Reading a nanobody interface on adenosylcobinamide kinase

The surface this nanobody covers on adenosylcobinamide kinase from Anoxybacillus is built from helices and loops, with aromatic side chains lying next to acidic ones. Every structure and outcome described here is a computed prediction, and nothing has been measured in an assay.

Target sequence: MHFVSGGAFQGKRKWVNAHYSFAHTPYSWYCAYENMFPFPHDETASVVVLEGIEHWIREYFFPYTDDEKEAIRSYMCAWKRWEQAGERTVVWIGCDIGQGIVPIDAHERAWRDMVGWTYQQLASICNRVDYVWCGINERIK

Starting nanobody: QLQLVESGGGLVQAGGSMRLSCAASRNLDLNNVGWHRQAPGKQRELVAKIIPGIILYADSVKGRFTISRDNTKNTVYLQMNSLKVEDTAVYYCAAADTKIRIYYWGQGTQVTVSS

Modelled complex:
Amino acid sequence: MHFVSGGAFQGKRKWVNAHYSFAHTPYSWYCAYENMFPFPHDETASVVVLEGIEHWIREYFFPYTDDEKEAIRSYMCAWKRWEQAGERTVVWIGCDIGQGIVPIDAHERAWRDMVGWTYQQLASICNRVDYVWCGINERIK
Amino acid sequence: QLQLVESGGGLVQAGGSMRLSCAASRNLDLNNVGWHRQAPGKQRELVAKIIPGIILYADSVKGRFTISRDNTKNTVYLQMNSLKVEDTAVYYCAAADTKIRIYYWGQGTQVTVSS
């Protein structure tokens, strides 16, 4: 799997589109602001983009405990198995939300910590990791 | 407010079956729901959980226990088959309301598995 991270408005979506040349490849693109997180068994495309996992965590994985960590890990592993079962590609796009002032609200801190943990898991489970800044990638893994 | 009331617990012989029910005071369709248990002298542990579209089981219950829900009855179920003495615990229904960020527990129901 491929994990693409970077700050808000840094051109992550544009970079992924250019890198994979989706104009010529059948794909499904799931954005967390438009879609619930999708499941591998329903997927018929060969390339899947999962954009905004930090927002899916916020909306569906409260109270951000070890139980939810297990669910998130199971979800990532299900997509990894789906990718390994054929000529398939999974791309995760996550916004770097760990920068700036620590939130006062305990639930916002717990969400931020869960996202940080999730990105560490994605960086571990994915065989490629890129950071996008100002529309330019840096390959980290 | 969300209220959760468990029922269906009791005494059962090893190898037997039992079904737990959790009645909720409102619809749980988009809420995370699950079952936890606490054996004497142990910490509370996850048994099974439904996050919308994701079902989790503890390794110790996989293939023996089934979590389900009926959103029309606002009820969550735990079907327990091939029960073992080590399944003896108080079983708690739990639900997370993600929109208002409140986590709710039922009062628990005792399950005792005799050899």

Residues are numbered sequentially along each chain, not by an antibody scheme. At the start, the binder's CDR1 hydrogen bonds to the target backbone at Y60 and F62, its CDR2 reaches from target F37 and F39 across to D67 and E68, and its CDR3 gathers around target F62. Each round makes substitutions in the best design so far.

Round 1 changes I to K at position 102, in CDR3, and gives a comparable predicted binder. Either side chain only grazes target F62, which may be why a new charge matters so little. The starting design stays.

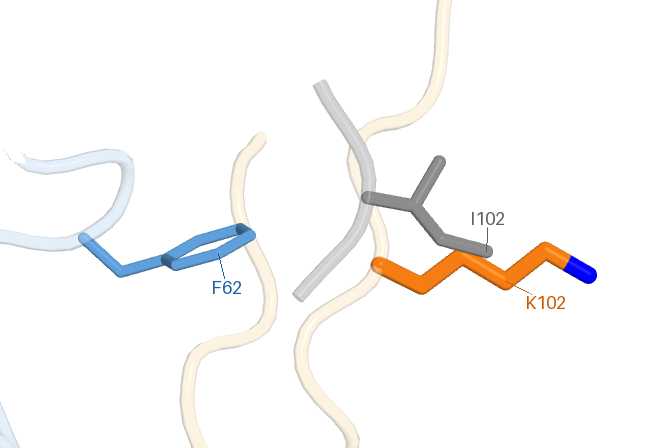
I to K at position 102 near target F62, with the old side chain gray, the new one orange and target residues blue. Here and below, any dashes link polar atoms that lie close in one sampled model; only those that persist from model to model count as bonds in the text.

Round 2 changes L to K at position 56, in CDR2. The variant is a far poorer predicted binder. Leucine rests against target E70 and A71, whereas the lysine variant cannot be placed reliably. Despite the nearby acids, this spot seems to suit a nonpolar side chain.

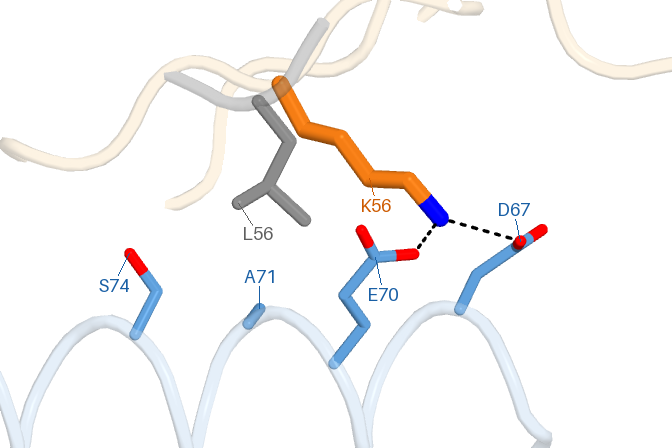
L to K at position 56, with target D67, E70, A71 and S74.

Round 3 combines L to S at position 56, T to W at position 98 and I to W at position 102, yielding a much poorer predicted binder. It replaces both the leucine on target E70 and A71 and the CDR3 threonine on target E59, Y60 and F62. No dependable complex emerges, and lost packing cannot be separated from added bulk.

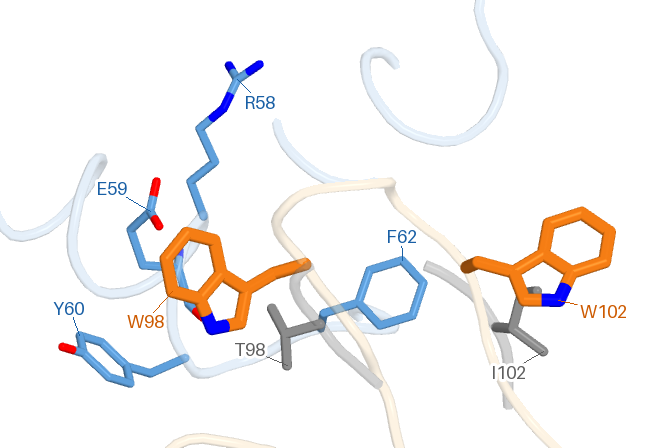
T to W at position 98 and I to W at position 102, with target R58, E59, Y60 and F62.

In round 4, I to L at position 51, D to P at position 97 and R to N at position 101 make a similar predicted binder. In CDR2, L51 still meets target F61. In CDR3, P97 gives up a marginal contact, while N101 loses salt bridges to target D105 and E108, removes a positive charge near R58 and hydrogen bonds to H107. Gains and losses may cancel, and none of the three is kept.

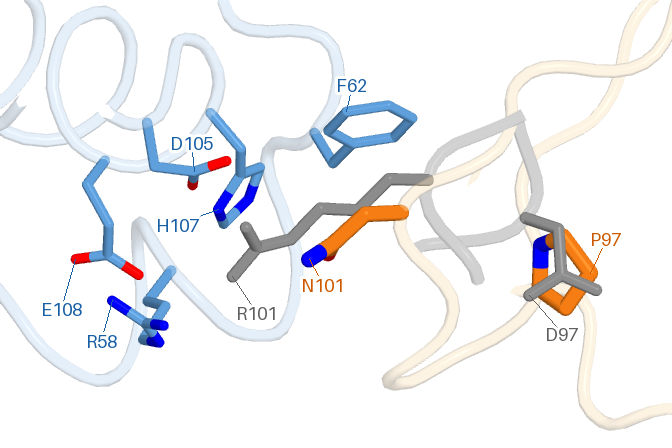
R to N at position 101 and D to P at position 97, with target R58, F62, D105, H107 and E108.

Round 5 alters CDR2 with K to Y at position 49, I to P at position 51 and G to Y at position 53. A far poorer predicted binder results, with no trustworthy placement. Removing K49's salt bridges to target D67 and E68 could be responsible, but so could disturbing I51's packing on target F61 or adding bulk near F39.

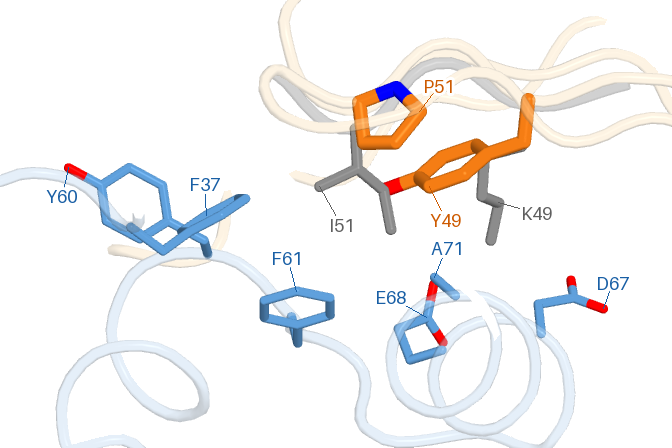
K to Y at position 49 and I to P at position 51, laid onto the earlier design's pose, with target F37, Y60, F61, D67, E68 and A71.

Round 6, K to R at position 49, also produces a far poorer predicted binder. Arginine keeps the charge that pairs with target D67 and E68, yet the complex is left uncertain. Perhaps its broad, flat tip fits less well than lysine's compact amine.

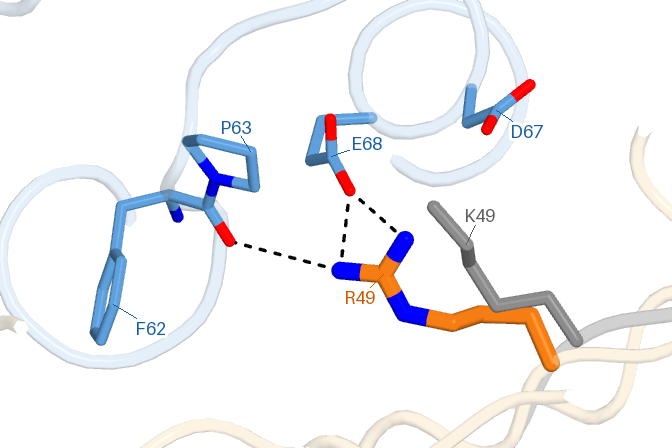
K to R at position 49, with target F62, P63, D67 and E68.

Round 7 changes N to L at position 32, in CDR1, and the variant is a poorer predicted binder. Asparagine hydrogen bonds to the backbone of target Y60 and F62. Leucine's side chain is similar in size but lacks polar groups, a plausible cause, though no reliable structure confirms it. The starting design is still the best design so far.

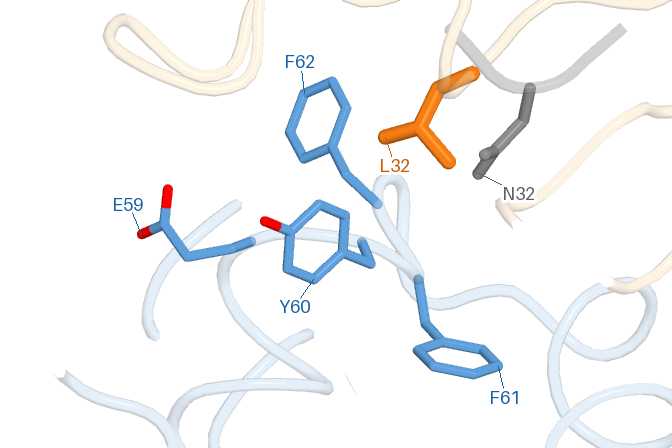
N to L at position 32, with target E59, Y60, F61 and F62.

Round 8 changes P to V at position 52, in CDR2, and the variant is a far better predicted binder. Proline only brushes target M36, F37 and F39, while valine settles against M36, F37 and Y60. Its branched side chain probably covers this hydrophobic patch more fully, and removing proline may also relax the loop. Binder N32 trades its bond to the Y60 backbone for one to target E68. V52 is carried forward.

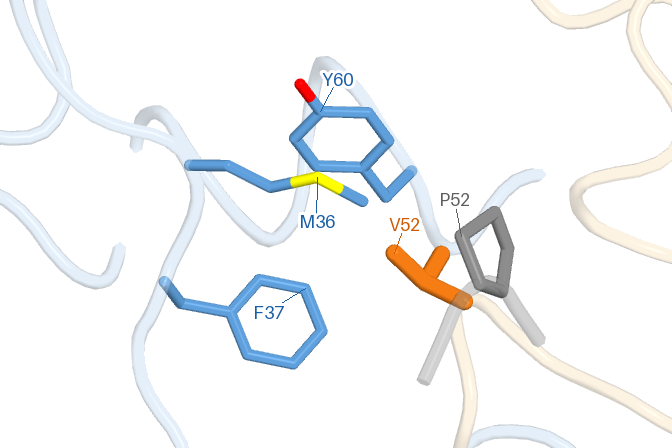
P to V at position 52, with target M36, F37 and Y60.

With Y to W at position 103, in CDR3, round 9 gives a poorer predicted binder. Tyrosine lies on target P63, but tryptophan meets F62 instead. Binder N32 loses its bonds to the target's F62 backbone and E68, though it regains the one to Y60. The larger ring may be shifting neighboring loops.

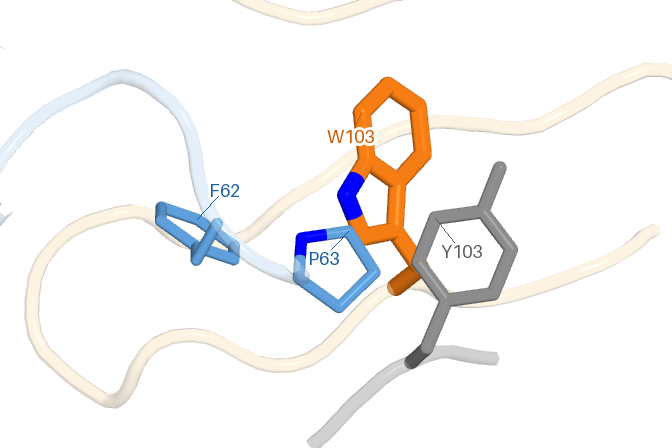
Y to W at position 103, with target F62 and P63.

Round 10 changes G to E at position 53, making a better predicted binder. Glycine scarcely reaches target F39, whereas glutamate lies against that ring and hydrogen bonds to target H41. These gains apparently outweigh the like charge of nearby target D42 and the loss of binder K49's salt bridge to D67. E53 joins V52 in the best design so far.

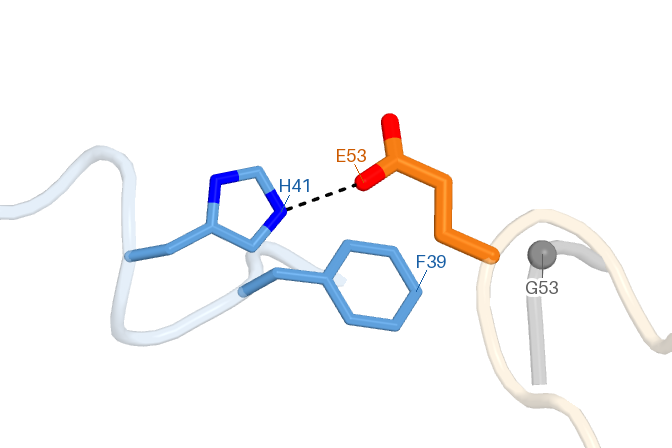
G to E at position 53, with target F39 and H41.

Round 11, I to L at position 100 in CDR3, leaves an essentially equivalent predicted binder. Neither residue holds a lasting contact with the target, and isoleucine stays.

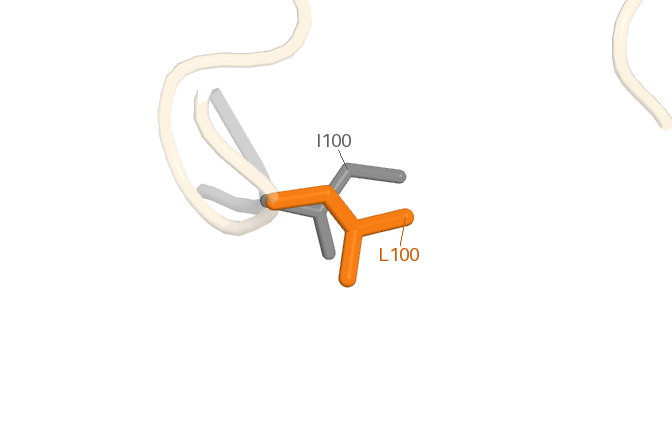
I to L at position 100, with no target residue near enough to draw.

Round 12 brings T to P at position 98, R to I at position 101 and Y to E at position 103. Together they make a better predicted binder. P98 gives up a hydrogen bond to the backbone of target E59 but rests on both E59 and F62. I101 forfeits a salt bridge to target E108, removes the positive charge near R58 and covers F62 and H107. E103 keeps contact with target P63 and adds F62, which binder A96 now meets too. Fuller enclosure of that ring is a likely explanation, though no single substitution can take the credit. All three are kept.

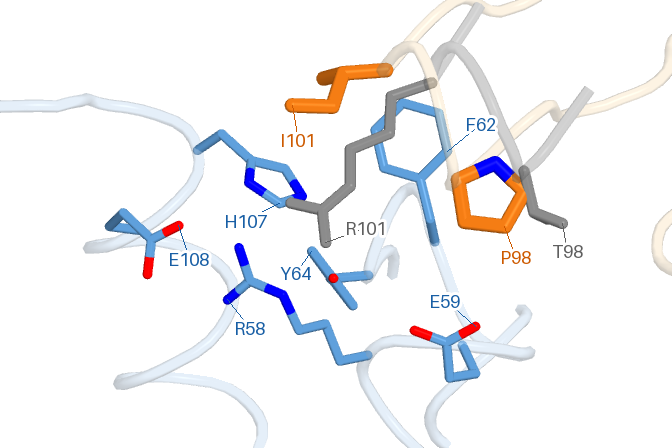
R to I at position 101 and T to P at position 98, with target R58, E59, F62, Y64, H107 and E108.

Round 13 brings N to W at position 32, I to L at position 51 and A to Q at position 96. This is a far poorer predicted binder. W32 still bonds to the target backbone, and both it and L51 gain packing. However, Q96 only skims target F62, where alanine sat snugly, and binder H36 and K49 lose contacts with target D67. Since round 4 tolerates L51, bulk at 32 or 96 is the likelier cause.

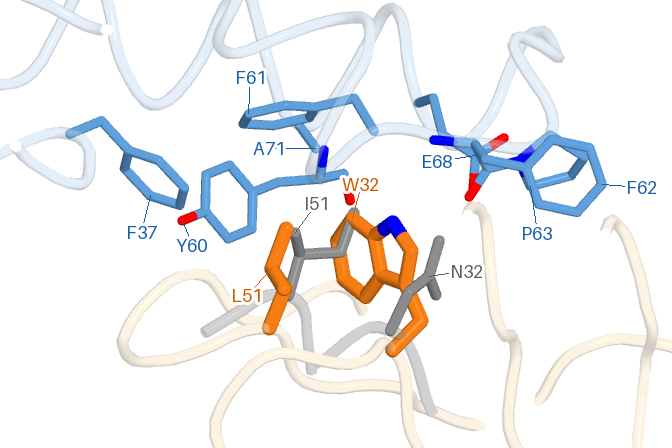
N to W at position 32 and I to L at position 51, with target F37, Y60, F61, F62, E68 and A71.

Round 14 changes L to P at position 56 and gives a much poorer predicted binder. Packing against target E70 and A71 dwindles to a glancing touch. Proline probably lacks the reach, and may distort the binder's backbone.

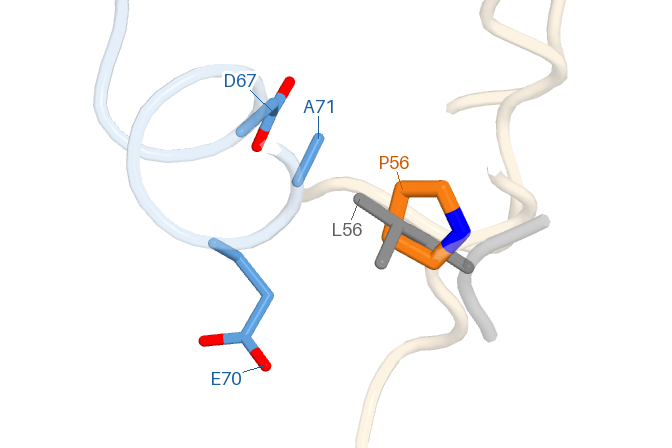
L to P at position 56, with target D67, E70 and A71.

In round 15, V to I at position 52, L to E at position 56 and I to P at position 101 yield a far poorer predicted binder. All three keep their packing partners, and E56 adds a hydrogen bond to target S74, so their own contacts explain little. Elsewhere, binder H36 loses its bond to target D67, and P98 and E103 slip off target F62. A charge at 56 is a suspect, given round 2, but is not isolated here.

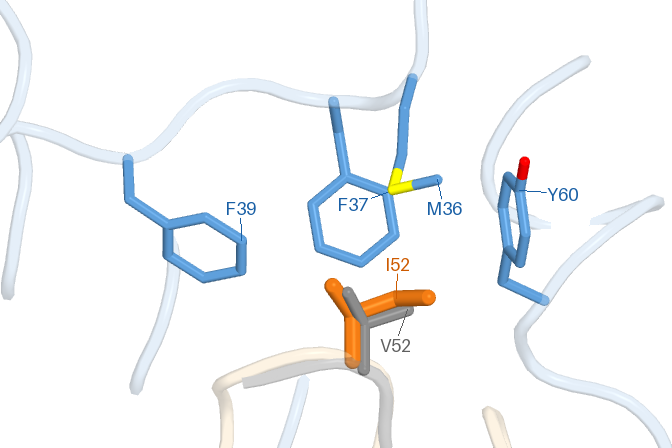
V to I at position 52, with target M36, F37, F39 and Y60.

Round 16 changes D to Y at position 97, producing a poorer predicted binder. Both residues merely graze target F62, but binder N31 loses its packing on target Y60, as does E103 on F62. The effect may travel through the shape of CDR3.

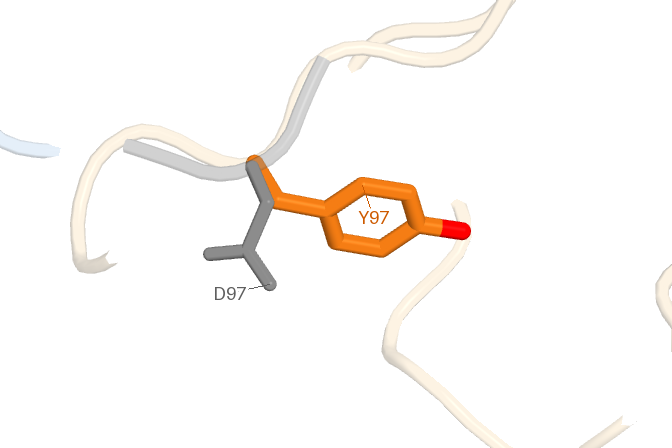
D to Y at position 97, with no target residue near enough to draw.

The best design overall is that of round 12, carrying V52, E53, P98, I101 and E103. It is a far better predicted binder than the start, with a confidently modelled interface.

Final nanobody: QLQLVESGGGLVQAGGSMRLSCAASRNLDLNNVGWHRQAPGKQRELVAKIIVEIILYADSVKGRFTISRDNTKNTVYLQMNSLKVEDTAVYYCAAADPKIIIEYWGQGTQVTVSS

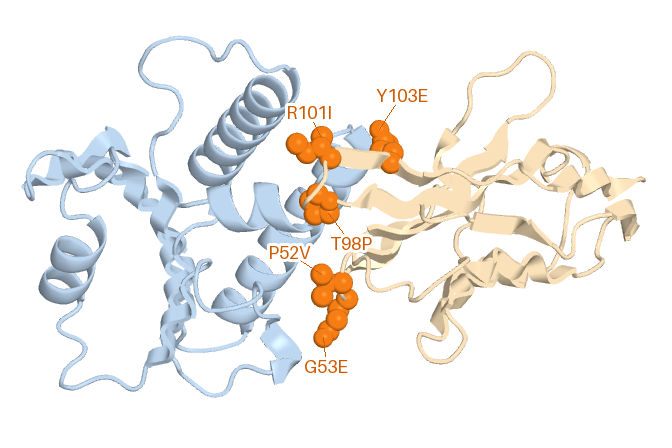
The whole final complex, with the target pale blue, the binder pale orange and side chains that differ from the start as orange spheres.

For this target, the predictions favor a binder that covers two aromatic patches. In CDR2, they favor valine at 52 against target M36, F37, F39 and Y60, aliphatic residues at 51 and 54 against F61, and glutamate at 53 reaching F39 and H41. In CDR3, they favor A96, P98, I101 and E103 as a set around target F62.

The predictions also favor keeping leucine at 56 on target E70 and A71, lysine at 49 beside D67 and E68, and a small polar asparagine at 32 bonded to the target backbone. The substitutions to avoid are a charge or proline at 56, arginine at 49, leucine at 32, tyrosine at 97 and tryptophan at 103. Positions 100 and 102 hardly engage the target, and the single substitutions tried there make little predicted difference.